# Nanobody design review: Peptidase M24 domain-containing protein

Target, Peptidase M24 domain-containing protein: MRDFGGHGTAFEPIVGVGPTAALPHAHAGSRRLSEHPVLLVDWGAVSGQGYRSDLTRVFITGKPTKQIEKVYKTVLMAQQAAIAAIRPGALCSDVDRIARSLIADAGFGRFFGHGLGHGFGLEIHESLRMSPLSQQVFEPGMVITVEPGIYLPEKFGVRIEDDVLVTPTGCEVLTSVPREFEQSIVGVLA

Starting nanobody, numbered sequentially along the chain: DVQLVESGGGLVQPGGSLRLSCAYSGSLSGYSLLDWYRQAPGKERELVAGILRFKYRRADSTNYADSVKGRFTISRDSAKNTVYLQMNSLKPEDTAVYYCNALDIRRGQPNTYWGQGTQVTVSS

The predicted pose of the binder on its target:
Amino acid sequence: MRDFGGHGTAFEPIVGVGPTAALPHAHAGSRRLSEHPVLLVDWGAVSGQGYRSDLTRVFITGKPTKQIEKVYKTVLMAQQAAIAAIRPGALCSDVDRIARSLIADAGFGRFFGHGLGHGFGLEIHESLRMSPLSQQVFEPGMVITVEPGIYLPEKFGVRIEDDVLVTPTGCEVLTSVPREFEQSIVGVLA
Amino acid sequence: DVQLVESGGGLVQPGGSLRLSCAYSGSLSGYSLLDWYRQAPGKERELVAGILRFKYRRADSTNYADSVKGRFTISRDSAKNTVYLQMNSLKPEDTAVYYCNALDIRRGQPNTYWGQGTQVTVSS
């Protein structure tokens, strides 16, 4: 996050390889990158004004299996659909349900066990939650995470997380790290 | 491909009513968001009301801008491929071009469609 004017990380980065990536909040461990091709990295930054940013990407460091590709693309499709539905006045629970339903339709509904996202910033926006039960609505100026994930116990997990700014007519994605599956393949380790 | 055509706009006195219609061509998939927006002169376009349609047997989810709650009602008729906005107790502040918008999520791909708009004028 230093590329975005940050003053350091907002929290200790979450790094998971293979089965550790299936644990949504696992911290960096001793697994070697060659043990599994899935690398999940979750990190954030704190600006000079105290605002936080939050970003999760998955990198494929070896040959992906078909299951890895299907899970990754499912998470990305769910994120893209949710982002497209964010606009002022929309119910946060509706946006969560769009992403959650797409994940469930792909057969992974039991493996998405957290809310879709939450607000952040200095003040009242930090209490906003995108979850199945939320009755909150989006307002222009809110900054929120959109972070669907699928976590297959003892195998791997994928979460793709971006920050969006709610605009008067929709939202704008603030994070610019590529998300497409082919762009997540970063090399084959020997 | 989906095309949206709005109708039902016009001139009305304060306190009056109008019913806007949005006819859409083609089928919307199981996950679709059907919205009414409006844009007054010199102002940004704003969401007025929306319906989220689910694939499941769940009822539609509706939402409204605070400025229109209790006065406007959004509804749909899938047999006629039409979304309605019933606007009651109209105020001069409701004067705007009203746009229909559809977000259709097909195979995980969101596609957004806009109508060309219909004018509503609330004036004595």
């Amino acid at each position: 996050m230093r590329d975005f004017g940050g003053h350091g990380t907002a929290f200790e980065p979450i790094v998971g390889v293979g089965p550790t990536a299936a644990l949504p909040h696992a911290h960096a461990g001793s697994r070697r990158l060659s043990e599994h091709p899935v690398l999940l990295v979750d990190w954030g930054a704190v600006s000079g004004q105290g605002y936080r940013s939050d970003l999760t990407r998955v990198f494929i460091t070896g040959k992906p299996t078909k299951q890895i590709e299907k899970v990754y693309k499912t998470v990305l499709m769910a994120q893209q659909a949710a982002i497209a539905a964010i606009r002022p006045g929309a119910l946060c629970s509706d946006v969560d349900r769009i992403a959650r339903s797409l994940i469930a339709d792909a057969g992974f509904g039991r493996f998405f066990g957290h809310g879709l996202g939450h607000g952040f910033g200095l003040e009242i926006h930090e209490s906003l939650r995108m979850s199945p039960l939320s009755q909150q609505v989006f307002e222009p100026g809110m900054v929120i995470t959109v972070e669907p994930g699928i976590y297959l116990p003892e195998k791997f997990g994928v979460r793709i997380e971006d920050d969006v700014l709610v605009t008067p007519t929709g939202c704008e994605v603030l994070t610019s790290v590529p998300r497409e599956f082919e762009q997540s393949i970063v090399g084959v380790l020997a | 491909d989906v095309q949206l055509v709005e109708s039902g706009g016009g001139l009305v006195q304060p306190g009056g009513s109008l019913r806007l219609s949005c006819a859409y061509s083609g089928s919307l998939s199981g996950y679709s968001l059907l919205d009414w927006y409006r844009q007054a002169p010199g102002k940004e376009r704003e969401l007025v009301a929306g319906i989220l349609r689910f694939k499941y047997r769940r009822a539609d989810s509706t939402n409204y801008a605070d400025s229109v709650k209790g006065r406007f009602t959004i509804s749909r008729d899938s047999a006629k491929n039409t979304v309605y906005l019933q606007m009651n107790s109209l105020k001069p502040e409701d004067t705007a071009v009203y746009y229909c918008n559809a977000l259709d999520i097909r195979r995980g791909q969101p596609n957004t469609y806009w109508g060309q708009g219909t004018q509503v004028t609330v004036s004595s």

All structures and binding outcomes here are computed predictions, not measurements.

## CDR2 and CDR3 against the target's helices

With Lys55→Arg, the binder is predicted to hold the target about as firmly as the starting design, which remains the reference. Either side chain in this CDR2 position only grazes target Asp105, and the positive charge is conserved.

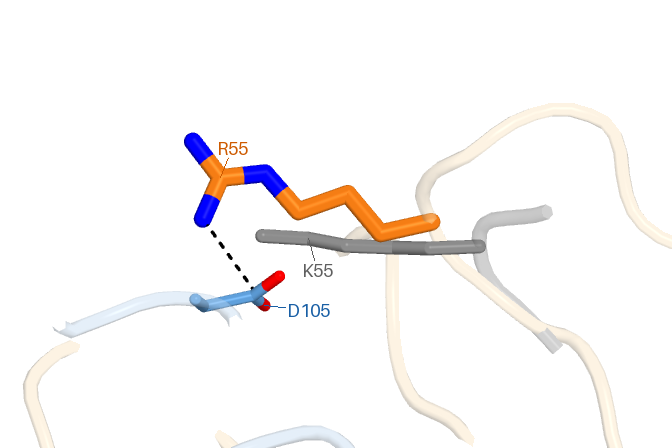
Lys55→Arg near target Asp105, with the old side chain gray, the new one orange and the target blue. Dashes in these pictures mark polar contacts in a single prediction; only those that persist from model to model count as bonds in the text.

The binder is altered by Ile105→Phe in CDR3. Its predicted grip loosens. The ring still meets target Ala81 and Leu102, but the binder shifts, pulling its Leu103 off target Ala85 and its Pro110 off target Ala84. Phenylalanine is probably too bulky for this hydrophobic patch.

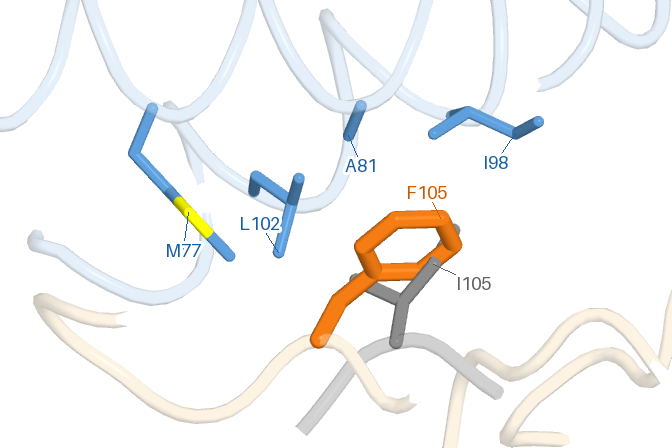
Ile105→Phe among target Met77, Ala81, Ile98 and Leu102.

In the predictions, Phe54→Leu in CDR2 appears to boost binding greatly, and this variant becomes the reference. Phenylalanine rests on target Arg97, while leucine also reaches Ile98, suggesting that it fits the helix more closely. Binder Tyr56 takes over from Tyr31 in hydrogen bonding to target Asp105. The gain comes even though binder Arg57 now lies near the similarly charged target Arg97.

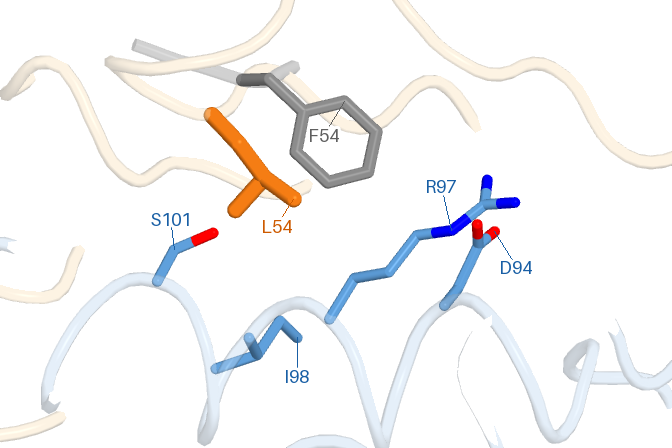
Phe54→Leu beside target Asp94, Arg97, Ile98 and Ser101.

## Hydrophobic contacts across the CDRs

With Leu33→Trp + Leu52→Pro + Leu54→Tyr, the binder is expected to hold the target far less firmly. In the reference, binder Leu33 lies against target Arg87, while Leu52 and Leu54 share target Ile98. The variant cannot be placed reliably, so its contacts are unknown. Large rings may crowd the interface, and proline may distort CDR2.

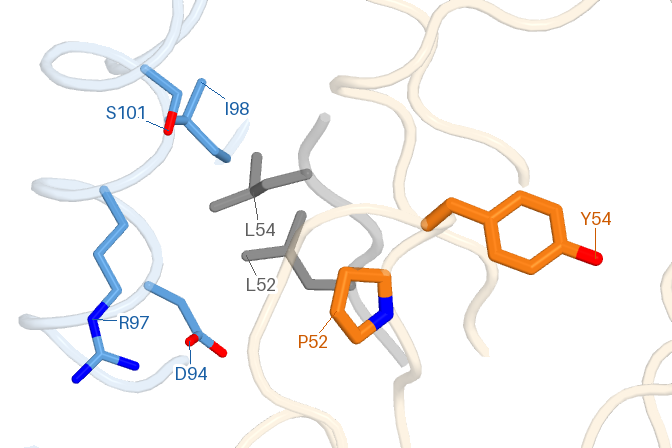
Leu52→Pro + Leu54→Tyr, overlaid on the reference pose, near target Asp94, Arg97 and Ile98.

The binder is altered by Leu33→Gly + Tyr56→Phe + Ile105→Thr. Its modelled grip is much looser, and no dependable arrangement emerges. Glycine removes the side chain touching target Arg87, phenylalanine lacks a hydroxyl to offer target Asp105, and threonine brings polarity to the spot facing target Ala81 and Leu102. Any of these could contribute.

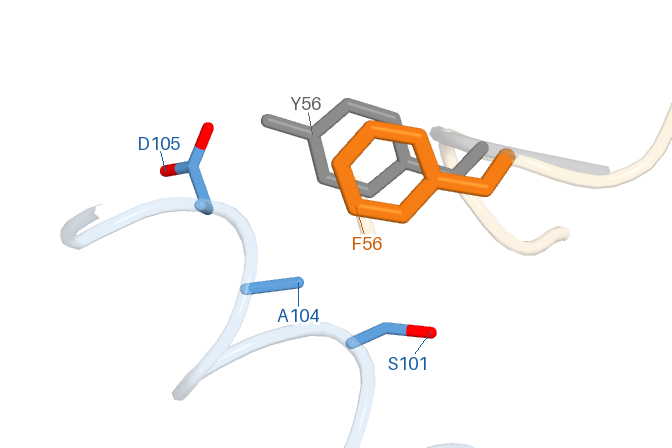
Tyr56→Phe, overlaid on the reference pose, near target Ser101, Ala104 and Asp105.

As computed, Leu33→Lys + Leu103→Ile + Pro110→Val appears to compromise binding severely. The binder's position becomes uncertain. Lysine could be repelled by target Arg87, while the CDR3 substitutions reshape side chains that cover target Ala81, Ala84 and Ala85 in the reference. Their effects cannot be separated.

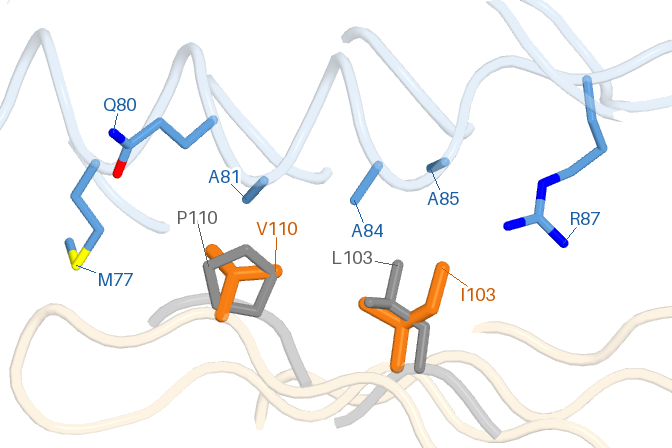
Leu103→Ile + Pro110→Val with target Ala81, Ala84, Ala85 and Arg87.

## Around target Arg97, Asp105 and Met77

With Leu54→Gly + Arg57→Thr + Gln109→Thr, the binder is predicted to hold the target less firmly. Gly54 loses target Ile98 and only skims Arg97, and Thr109 gives up faint contact with target Met77 and Gln80. Thr57 touches target Arg97 without a competing charge, and binder Leu52 gains packing and a backbone hydrogen bond there. These gains may be too small to offset the missing leucine.

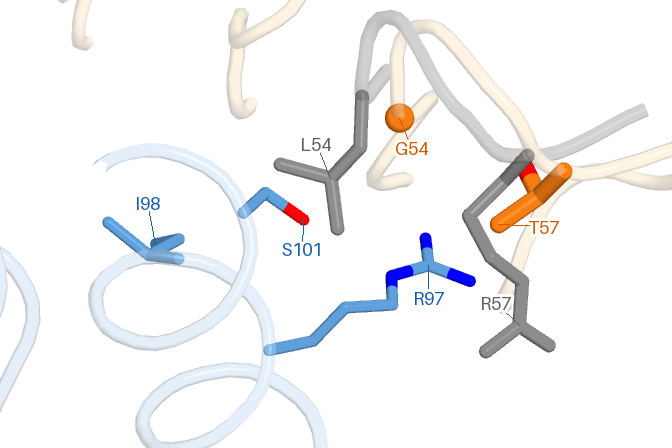
Leu54→Gly + Arg57→Thr beside target Arg97, Ile98 and Ser101.

The binder is altered by Lys55→Arg, now with Leu54 in place. Its computed grip stays about the same, and the reference is kept. Both lysine and arginine form a salt bridge with target Asp105. Binder Tyr56 loses its hydrogen bond and packing with that aspartate, at no evident net cost.

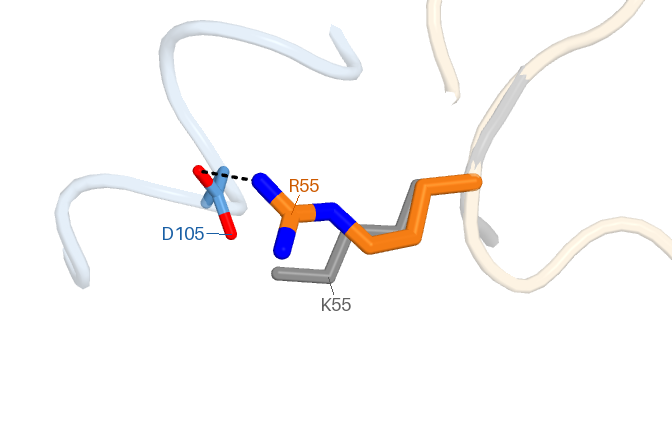
Lys55→Arg beside target Asp105.

In the model, Tyr56→Val + Arg57→Asn + Ile105→Tyr appears to weaken binding sharply. Val56 loses target Ala104 and the hydrogen bond to Asp105, while Asn57 finds no lasting partner. Tyr105 meets target Met77 instead of Ala81 and Leu102, and binder Leu54 comes away from target Ile98. The result probably reflects lost contact in both loops.

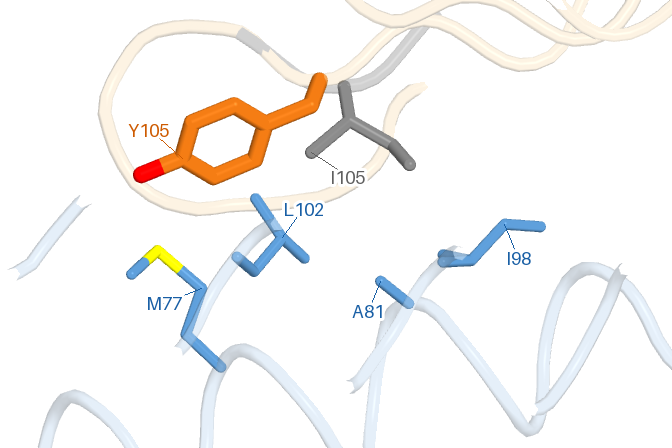
Ile105→Tyr among target Met77, Ala81, Ile98 and Leu102.

With Lys55→Arg + Arg57→Tyr + Pro110→Ile, the binder is expected to hold the target more firmly, and all three substitutions enter the reference. Arg55 keeps the salt bridge to target Asp105. Tyr57 lies against target Arg97 and Ser101 without charge repulsion. Ile110 covers target Met77, Gln80 and Ala81, where proline covers Ala81 and Ala84.

Meanwhile, binder Tyr31 loses a hydrogen bond to the backbone of target Ser101, and binder Leu33 eases off target Arg87. Since Lys55→Arg alone is neutral, the gain likely comes from position 57, position 110 or both.

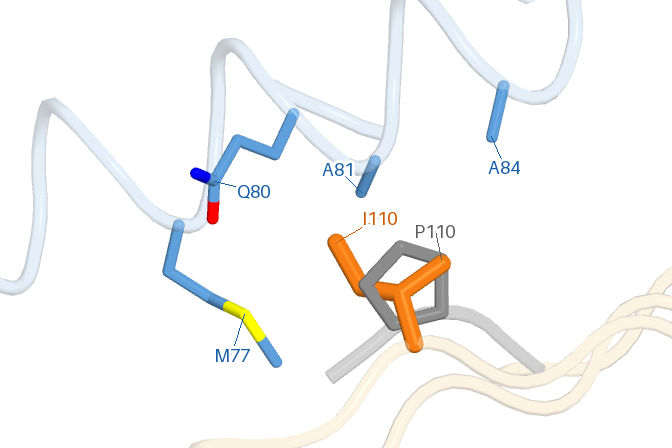
Pro110→Ile beside target Met77, Gln80, Ala81 and Ala84.

## Framework contacts and the central helix

The binder is altered by Tyr31→Asn + Asp35→Gln + Leu54→Trp. Its predicted grip slackens greatly, leaving no trustworthy placement. Asparagine is much smaller than the ring covering target Ser101, Leu102 and Asp105, and neutral glutamine cannot keep the salt bridge to target Arg87. Tryptophan may also overfill the space by target Ile98.

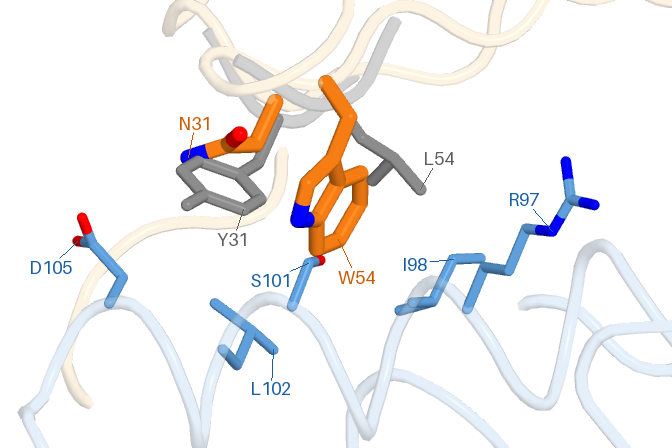
Tyr31→Asn + Leu54→Trp, overlaid on the reference pose, near target Arg97, Ile98, Ser101, Leu102 and Asp105.

As modelled, Leu54→Ile + Tyr57→Arg + Asp104→Ser appears to compromise binding heavily. Ile54 retains target Arg97 and Ile98 and adds Asp94, with which binder Arg57 forms a salt bridge. Binder position 104 has no stable target contact before or after. However, the binder moves: its framework Leu47 and Asn63 lose target Gly89, and its Tyr56 leaves target Ala104. The new contacts apparently fail to compensate.

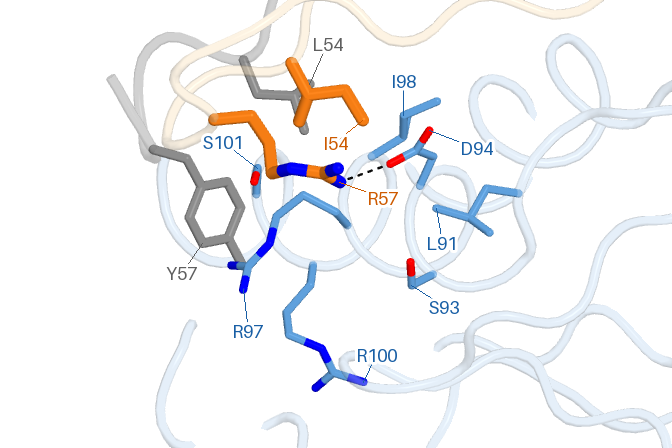
Leu54→Ile + Tyr57→Arg near target Asp94, Arg97, Ile98 and Ser101.

## The patches at target Ala81 and Asp105

With Ile110→Leu, the binder is predicted to hold the target less firmly. Both isomers touch target Met77, Gln80 and Ala81, so the contacts do not explain the difference. Isoleucine's branching near the backbone may suit the local shape better.

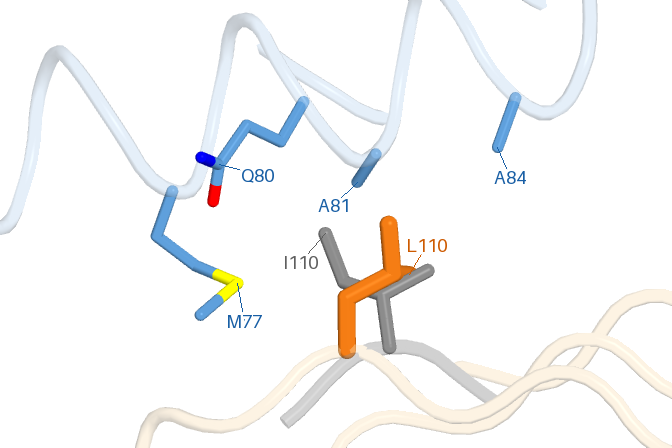
Ile110→Leu beside target Met77, Gln80, Ala81 and Ala84.

The binder is altered by Tyr56→Arg. Its expected grip is essentially unchanged, so tyrosine stays. Arginine preserves contact with target Ser101 and Ala104 and adds a salt bridge to Asp105. Binder Arg55 already pairs with that aspartate, which may limit the value of another charge.

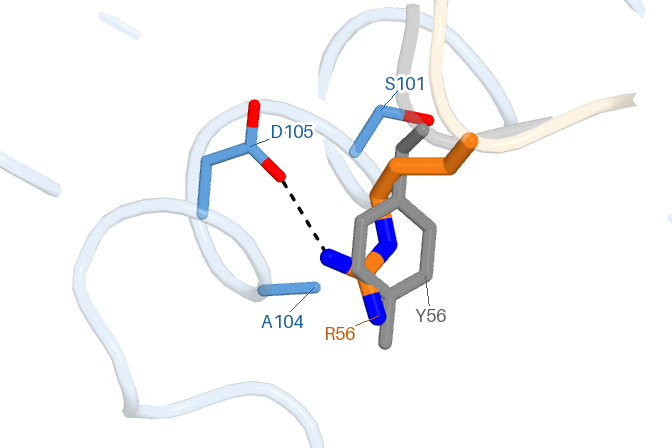
Tyr56→Arg beside target Ser101, Ala104 and Asp105.

In the predictions, Tyr31→Leu + Leu33→Tyr + Ile110→Trp appears to reduce binding drastically. The variant has no well-defined position on the target. It removes the aromatic ring facing target Ser101, Leu102 and Asp105, and adds bulk where the reference approaches target Arg87 and Ala81. Crowding is plausible, but no single substitution can be blamed.

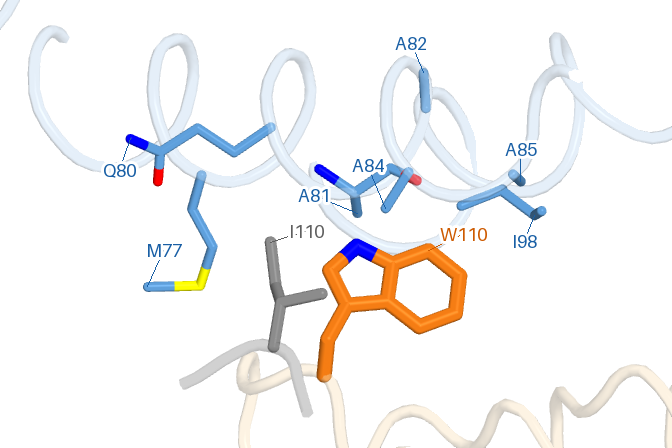
Ile110→Trp with target Met77, Gln80, Ala81, Ala84 and Ala85.

With Tyr56→Arg + Leu103→Met + Arg106→Leu, the modelled binder holds the target about as firmly, and the reference stands. Arg56 again pairs with target Asp105, Met103 covers target Ala84 and Ala85 as leucine does, and Leu106 loses a marginal contact with target Met77. Binder Tyr31 regains its hydrogen bond to the backbone of target Ser101. A flexible hydrophobic residue seems acceptable at position 103, at least in this combination.

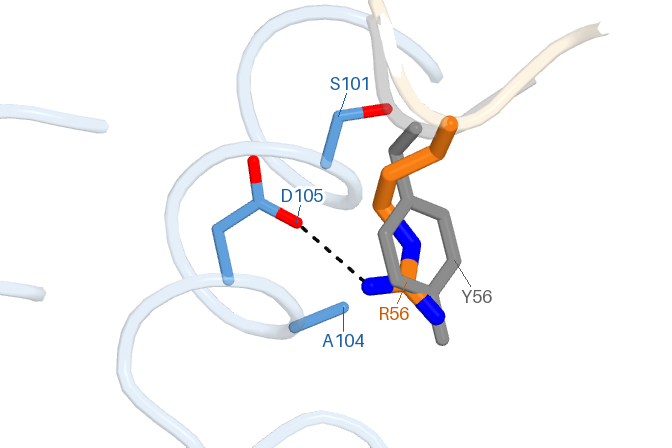
Tyr56→Arg with target Ser101, Ala104 and Asp105.

## The whole interface

The best design carries Phe54→Leu + Lys55→Arg + Arg57→Tyr + Pro110→Ile. It is predicted to bind far better than the starting nanobody, with a confidently modelled interface.

Final sequence: DVQLVESGGGLVQPGGSLRLSCAYSGSLSGYSLLDWYRQAPGKERELVAGILRLRYYRADSTNYADSVKGRFTISRDSAKNTVYLQMNSLKPEDTAVYYCNALDIRRGQINTYWGQGTQVTVSS

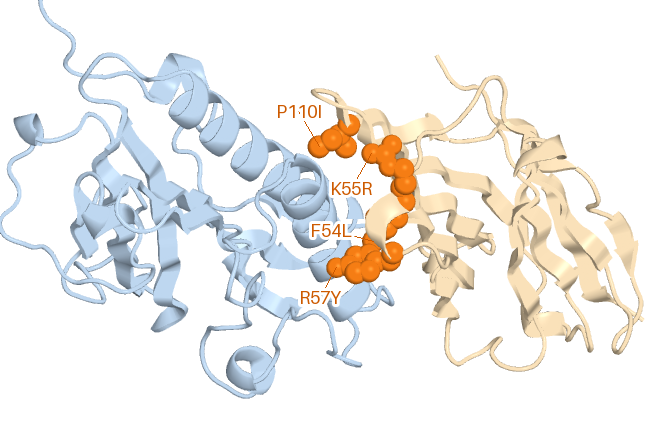
The final complex, with the target pale blue, the binder pale orange and side chains that differ from the start as orange spheres.

The predictions favor medium-sized aliphatic side chains against the target's helices. The clearest cases are binder Leu54 on target Arg97 and Ile98, binder Ile105 on target Ala81 and Leu102, and binder Ile110 on target Met77, Gln80 and Ala81. Binder Leu52 and Leu103 complete this surface, with Tyr31 and Tyr57 lying alongside by target Ser101.

The favored design also pairs binder Asp35 with target Arg87, and a positive residue at binder position 55 with target Asp105. Framework Ser61 and Asn63 hydrogen bond to target Asp94 and the Gly89 backbone, respectively, though neither is varied. Binder position 56 accepts tyrosine or arginine.

The predictions argue against phenylalanine at binder positions 54 and 105, and leucine at 110. Combined substitutions suggest, less certainly, avoiding other large rings at those positions, glycine at 54, a positive charge at 57, and changes that pull the framework away from target Gly89.